The target is a tautomerase family protein from Alphaproteobacteria.

Target sequence: MPLTSIHIRRGKSPEYHEALMEQVYLSMYEALGTPEGDKFMTITEHEASCFNNSGNHAGIERSDDTVIIQITILAGRSVDQKKALYAALAEKLGKDPGVRKEDIFVSLIECAKEDFSLGNGIAQYA

Starting nanobody sequence: QVQLQESGGGLVQAGGSLRLSCAASRSNYAIISMNWYRQPPGMQRELVATIDVVDTINYADSVKGRFTISRDRARNTVYLQMNSLKPEDTGVYYCNAKAADYYDPGPESYWGQGTQVTVSS

Predicted structure:
């Protein structure tokens, strides 16, 4: 844990998918101190008719390359740690696979230790 | 745990420059801040400079304008550029990190072994 859902438009390569997941993992590792190798991520590709990005809402010009990232994280992060995560995502995804910072939308959902099970029907941390 | 290794100390003439480096190893922790302290001969350890997770920087009054802290996040390394050195800057310089584990986010403090800086007049 964390748990990550990534939403993009259809038409990207497997290499692009791999870069998204790796750089999101590295961003969380750096900013949140997640365990080495702690990767629980999915990418969902959407047809144009099932995907929108609000265009230029809030003065941010978005493209069809918009990446929507939702991360469920364990509570206890400070505001500054969350800001560092957003900055790390922008930097790392910008380098590989080359997503513009304007195209990165991030939403965090906090949970408690009792709100997840890593498997075996057990709350490993509660 | 975080392990810290300082380098770049040495003997320098007054008015000279040195650049200290501190590499952090052990990557299961989020670095909250990286800090430089120094211990002058026969005195207590004192804070020199801090850089936090959002690049907010603070300096001790005695070094403002002469020392610059910076960070390479990719290498988990912090630097202290020390210019216009004075004999009173002599001491052992320690790297310090405040770091948190993801599952136990209370920050803990970690220390390097120190590097000697000697400024001769």
């Amino acid at each position: 844990m964390p748990l990550t859902s990534i939403h993009i438009r259809r038409g990207k390569s497997p290499e692009y998918h791999e870069a998204l997941m790796e750089q999101v993992y590295l961003s969380m590792y750096e900013a949140l101190g997640t365990p080495e190798g702690d990767k629980f991520m999915t990418i969902t590709e959407h047809e144009a008719s099932c995907f929108n990005n609000s265009g230029n809402h809030a003065g941010i010009e978005r493209s069809d390359d918009t990446v929507i990232i939702q991360i469920t994280i364990l509570a206890g992060r400070s505001v500054d740690q969350k800001k560092a995560l957003y900055a790390a995502l922008a930097e790392k995804l910008g380098k590989d696979p080359g997503v513009r910072k304007e195209d990165i939308f991030v939403s965090l959902i906090e949970c408690a230790k009792e709100d997840f099970s890593l498997g075996n029907g057990i709350a490993q941390y509660a | 745990q975080v392990q810290l290794q300082e380098s770049g100390g040495g003997l320098v003439q007054a008015g000279g420059s040195l650049r200290l480096s501190c590499a952090a190893s052990r990557s299961n922790y989020a670095i909250i801040s990286m800090n430089w302290y120094r211990q002058p001969p026969g005195m207590q350890r004192e804070l020199v400079a801090t850089i936090d997770v959002v690049d907010t920087i603070n300096y001790a009054d005695s070094v403002k304008g002469r020392f610059t802290i910076s960070r390479d996040r990719a290498r988990n390394t912090v630097y202290l550029q020390m210019n216009s050195l004075k004999p009173e800057d002599t001491g052992v310089y320690y790297c310090n990190a405040k770091a948190a584990d993801y599952y136990d986010p209370g920050p803990e403090s970690y220390w390097g072994q120190g590097t000697q800086v000697t400024v001769s007049s």

All structures and binding outcomes described here are computed rather than measured.

The first mutant combines S27D and A30L in CDR1 with Y103Q and P105L in CDR3. S27 grazes target Y29 and E36, A30 meets target L32, and P105 rests on target G76. Y103 lies against target P35, L74 and Y125 and hydrogen-bonds to M1 and K113. The set is predicted to be strongly deleterious. No reliable pose emerges; losing the well-connected tyrosine is one plausible cause.

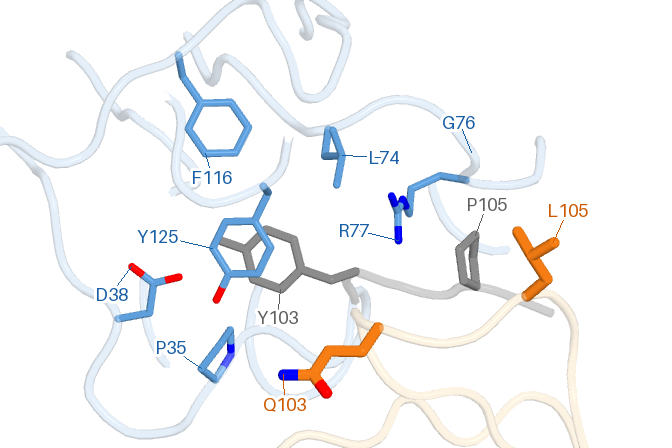
Y103Q and P105L overlaid on the earlier pose, with old side chains gray, new ones orange and target residues, including P35, G76 and Y125, blue. Throughout, dashed lines are the polar contacts of just the one model drawn; the text goes by what most predictions agree on, which may be fewer bonds.

P105V alone replaces the proline on target G76. This change is predicted to be deleterious. The binder cannot be placed with confidence, perhaps because proline's ring helps shape CDR3 in this design.

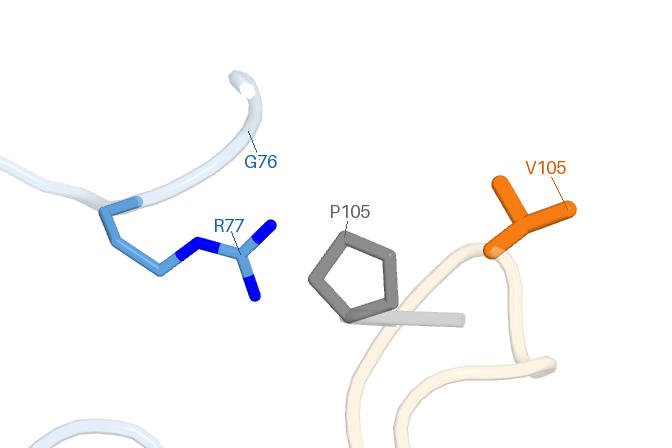
P105V overlaid on the earlier pose beside target G76 and R77.

In CDR2, V53I enlarges a valine that touches target D80. It is predicted to be beneficial and becomes the incumbent. Isoleucine keeps D80 and reaches target Q81 and A84, so the extra carbon probably covers more of that helix.

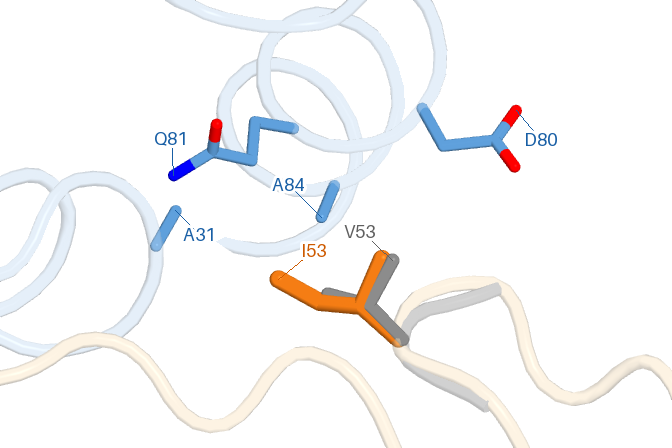
V53I with target A31, D80, Q81 and A84.

Y29L replaces a binder tyrosine that only brushes target G33. The swap is predicted to be neutral and is not kept. Leucine makes the same glancing contact, suggesting that the ring contributes little.

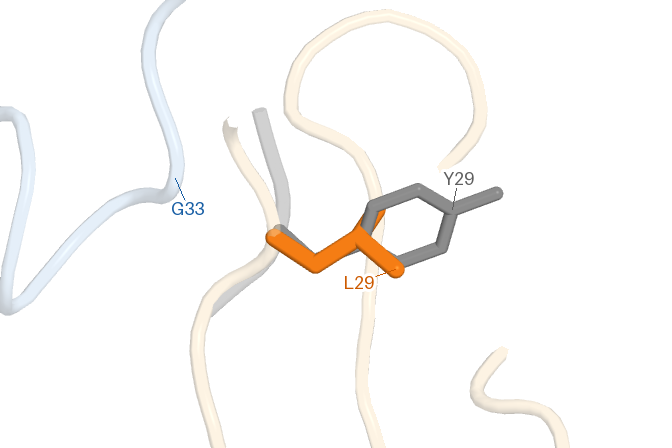
Binder Y29L beside target G33.

The next mutant pairs I32L, at a residue against target Q81, with V54I, at one against target D80 and A84. Together they are predicted to be beneficial, and both join the incumbent. Binder L32 keeps Q81, I54 adds target K83, and binder Y102 trades target M1 for P35. Broader packing on the helix may explain the gain, though neither change is tested alone.

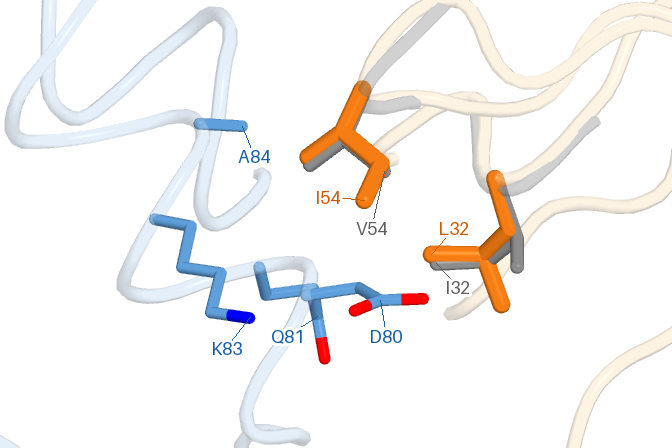
V54I and I32L with target D80, Q81, K83 and A84.

I54H puts a polar ring where isoleucine meets target D80, K83 and A84. The effect is predicted to be strongly deleterious, leaving no dependable pose. Histidine probably fits poorly on the nonpolar patch formed by alanine and the stems of its charged neighbors.

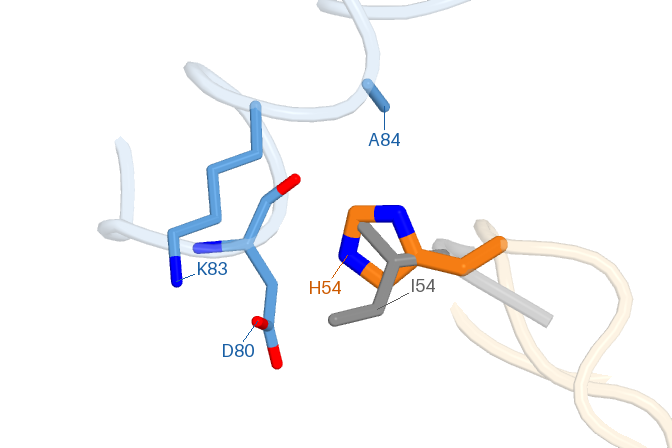
I54H with target D80, K83 and A84.

I53V, I54T, I57T and G106P come together. I53 touches target A31, D80, Q81 and A84, and I54 covers target D80, K83 and A84; I57 and G106 have no lasting contacts. This mutant is predicted to be strongly deleterious. Both smaller residues at 53 and 54 lose A84, with V53 also losing A31 and T54 losing K83, and binder Y102 leaves target L32. The thinner packing seems to outweigh new contacts from binder R26 and R73 to target Y29 and E30.

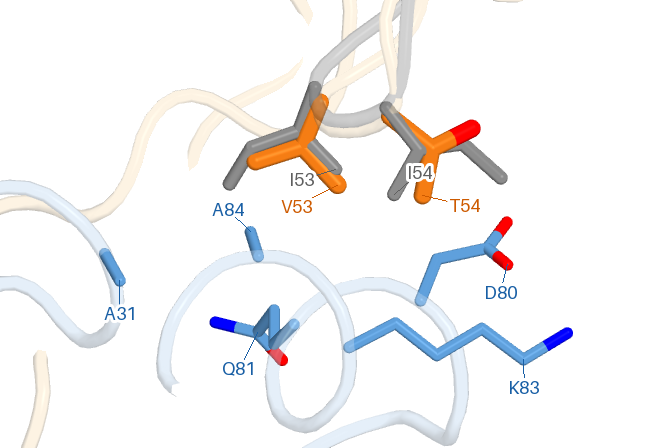
I53V and I54T with target A31, D80, Q81, K83 and A84.

N28G removes an asparagine that sits on target P35 and hydrogen-bonds to the E36 backbone. The change is predicted to be neutral, so the incumbent stands. Glycine merely skims the target, but binder Y102 picks up target M1 and G33, which may compensate.

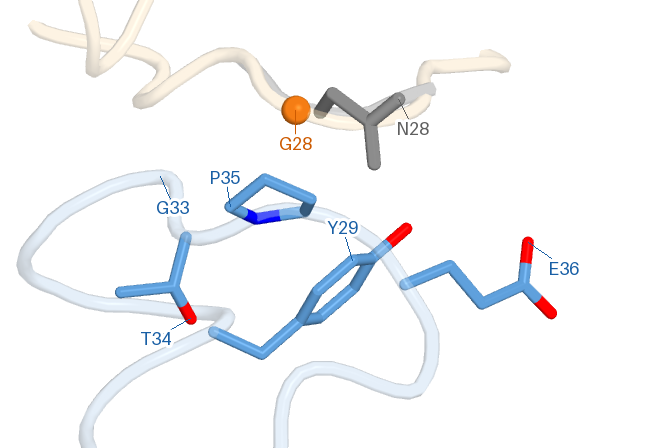
N28G with target Y29 and G33 through E36.

Another mutant carries R26I, S27T, L32P and I54L. R26 and S27 graze target Y29, while binder L32 and I54 lie on the helix at target D80 to A84. The combination is predicted to be strongly deleterious. With no trustworthy pose, the cause is uncertain: proline could distort CDR1, or leucine could be the wrong shape at 54.

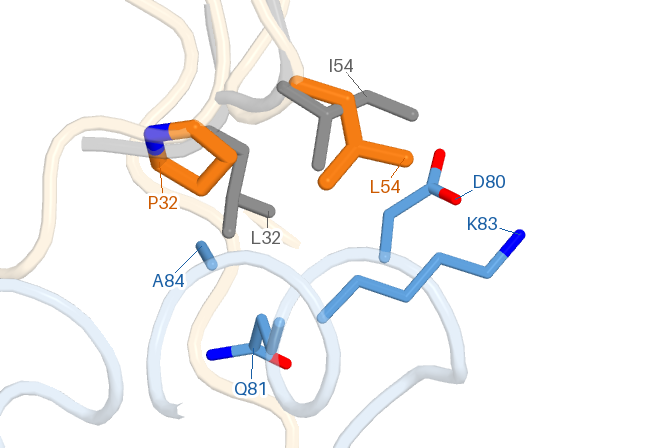
I54L and L32P overlaid on the earlier pose near target D80, Q81, K83 and A84.

N28G returns alongside P105I, replacing the asparagine at target P35 and E36 and a proline now lightly touching target G76 and R77. The pair is predicted to be deleterious. I105 finds no stable contact, although binder R26 and Y102 gain target Y29 and G33, respectively. Since N28G alone is neutral, suspicion falls on P105I.

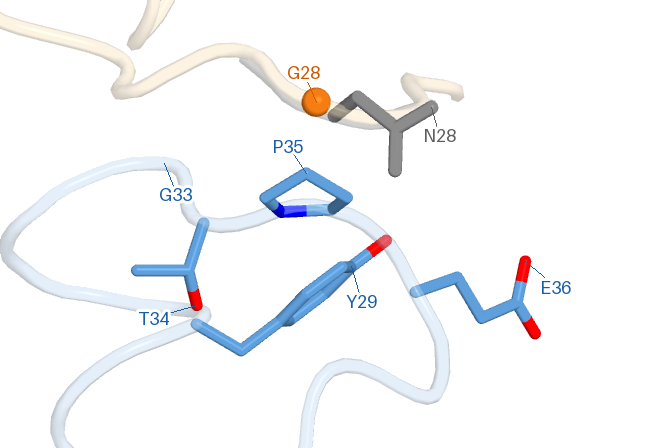
N28G near target G33, T34, P35 and E36.

R26F, I54T, Y102E and Y103F span all three CDRs. R26 is peripheral, I54 lies on the helix, and Y103 meets target P35, L74 and Y125. Y102 nestles among target P2, L32, T34, P35, L74 and R77. These changes are predicted to be deleterious. E102 bonds to the target M1 backbone but gives up most of that packing and approaches target D38, probably with some repulsion. F103 retains only target Y125, and T54 only target D80, so several losses may contribute.

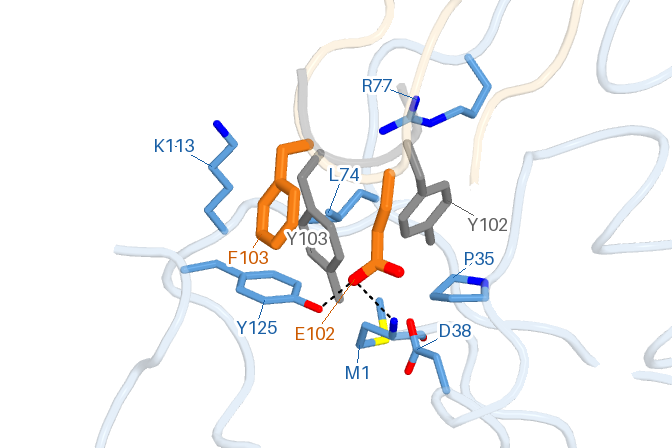
Y102E and Y103F with target M1, P35, D38, L74 and Y125.

D52Y, I54K, Y102I and Y103W replace an aspartate near the like-charged target D80, the isoleucine on target K83, and both tyrosines on target P35 and L74. The result is predicted to be strongly deleterious. No credible pose remains to explain it, though lysine beside K83 and the reshaped CDR3 side chains are both suspects.

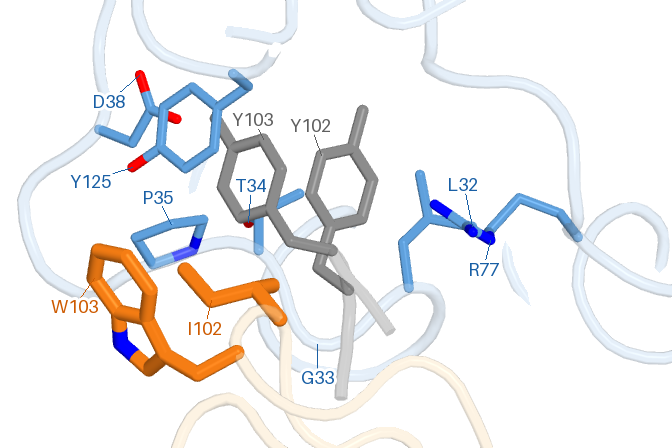
Y102I and Y103W overlaid on the earlier pose near target L32, P35, R77 and Y125.

A100N and P105I alter an alanine with no consistent contact and the proline skimming target G76 and R77. This pairing is predicted to be deleterious. N100 hydrogen-bonds to target Q81 and binder Y102 regains target M1, but I105 stays unengaged. The new bond apparently cannot offset replacing proline.

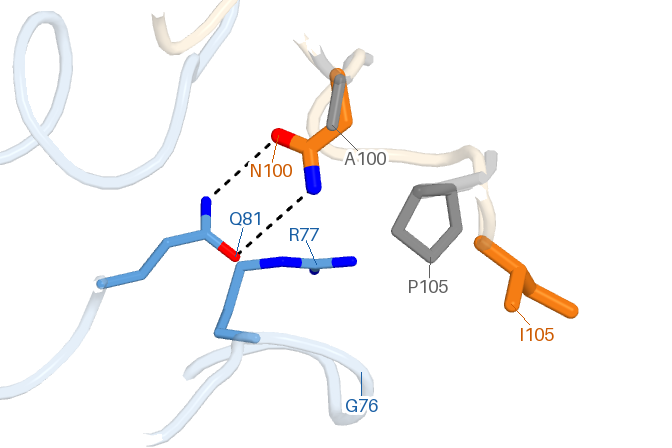
P105I and A100N with target G76, R77 and Q81.

Next come I53V, I54F, Y103M and P105A. The isoleucines share target D80 and A84, Y103 rests on target P35, L74 and Y125, and P105 brushes target G76 and R77. The mutant is predicted to be strongly deleterious. It has no reliable placement, possibly because the CDR2 and CDR3 contact patches are disturbed at once.

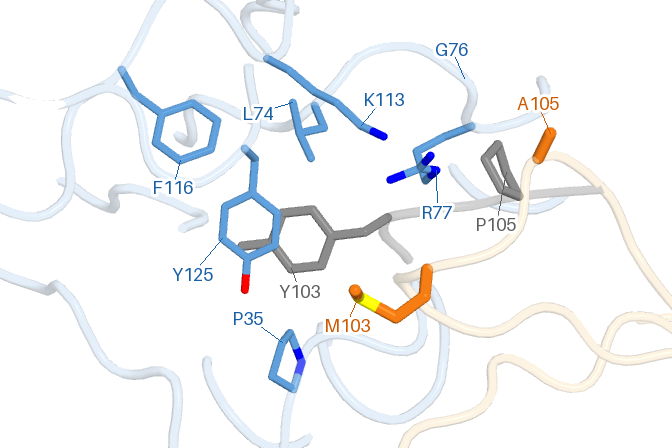
Y103M and P105A overlaid on the earlier pose near target P35, L74, G76 and Y125.

N28G, A100N and P105I are now combined with D101T. N28 holds target P35 and E36, P105 grazes target G76 and R77, and neither A100 nor D101 steadily touches the target. The set is predicted to be beneficial, and all four changes enter the incumbent. N100 bonds to target Q81, T101 brushes target L32, G33 and R77, and I105 now settles on G76 and R77. Binder Y102 gains backbone-to-backbone hydrogen bonds with target L32 and G33 and trades P35 for M1, while binder I53 loses target A31 and Q81. Replacing the aspartate may let CDR3 seat more closely, but D101T is never tested alone, so the credit belongs to the combination.

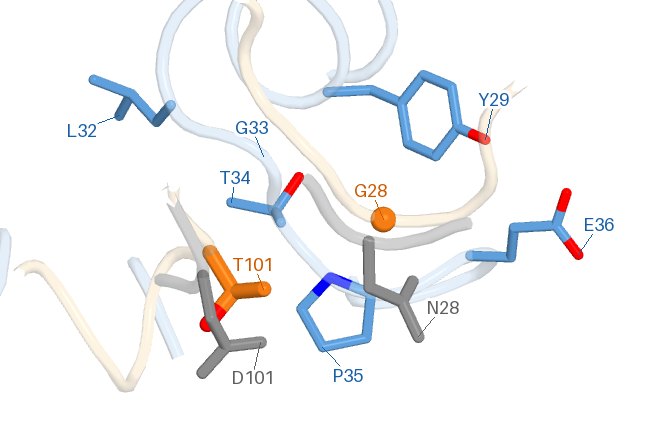
N28G and D101T with target Y29 and L32 through E36.

G28E and L32I change the glycine skimming target Y29, G33 and T34 and the leucine on target Q81. They are predicted to be strongly deleterious, and no convincing pose forms. Earlier designs accommodate isoleucine at 32, making glutamate the likelier problem, perhaps through crowding or repulsion from target E36.

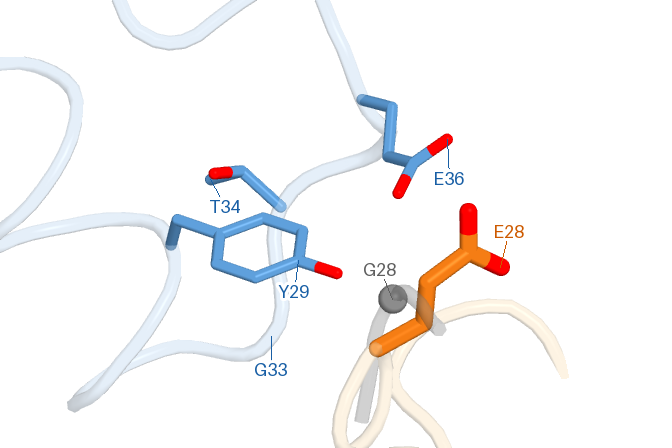
G28E overlaid on the earlier pose near target Y29, G33, T34 and E36.

The best design overall is the incumbent carrying N28G, I32L, V53I, V54I, A100N, D101T and P105I. It is predicted to be far better than the start, with moderate confidence in its modelled interface.

Final sequence: QVQLQESGGGLVQAGGSLRLSCAASRSGYAILSMNWYRQPPGMQRELVATIDIIDTINYADSVKGRFTISRDRARNTVYLQMNSLKPEDTGVYYCNAKANTYYDIGPESYWGQGTQVTVSS

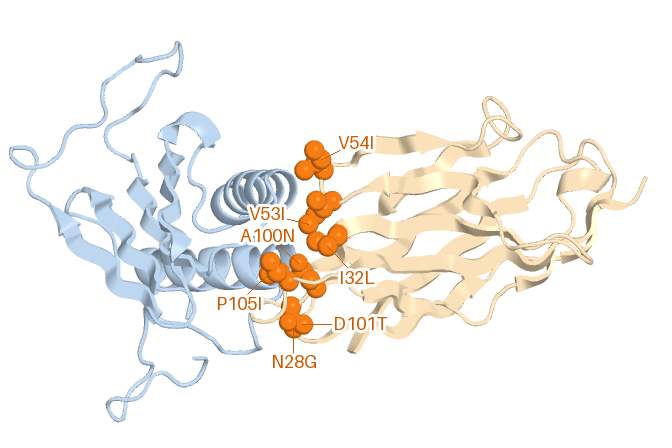
The final complex, with the target pale blue, the binder pale orange and side chains that differ from the start as orange spheres.

The predictions favor a binder that holds two patches. In CDR3, tyrosines at 102 and 103 supply aromatic packing and hydrogen bonds around the target's N-terminus, L74 and nearby loops. Every mutant replacing either fares worse, though always with other changes present. On the target helix from D80 to A84, the preference is for branched aliphatic side chains: isoleucine at binder 53 and 54, with leucine at 32.

Binder G28, N100, T101 and I105 are favored as a group; outside that combination, proline is the safer residue at 105. The predictions argue against histidine at 54 and, less directly, against smaller residues at 53 and 54, proline at 32, and acidic side chains at 28 or 102, near target E36 and D38.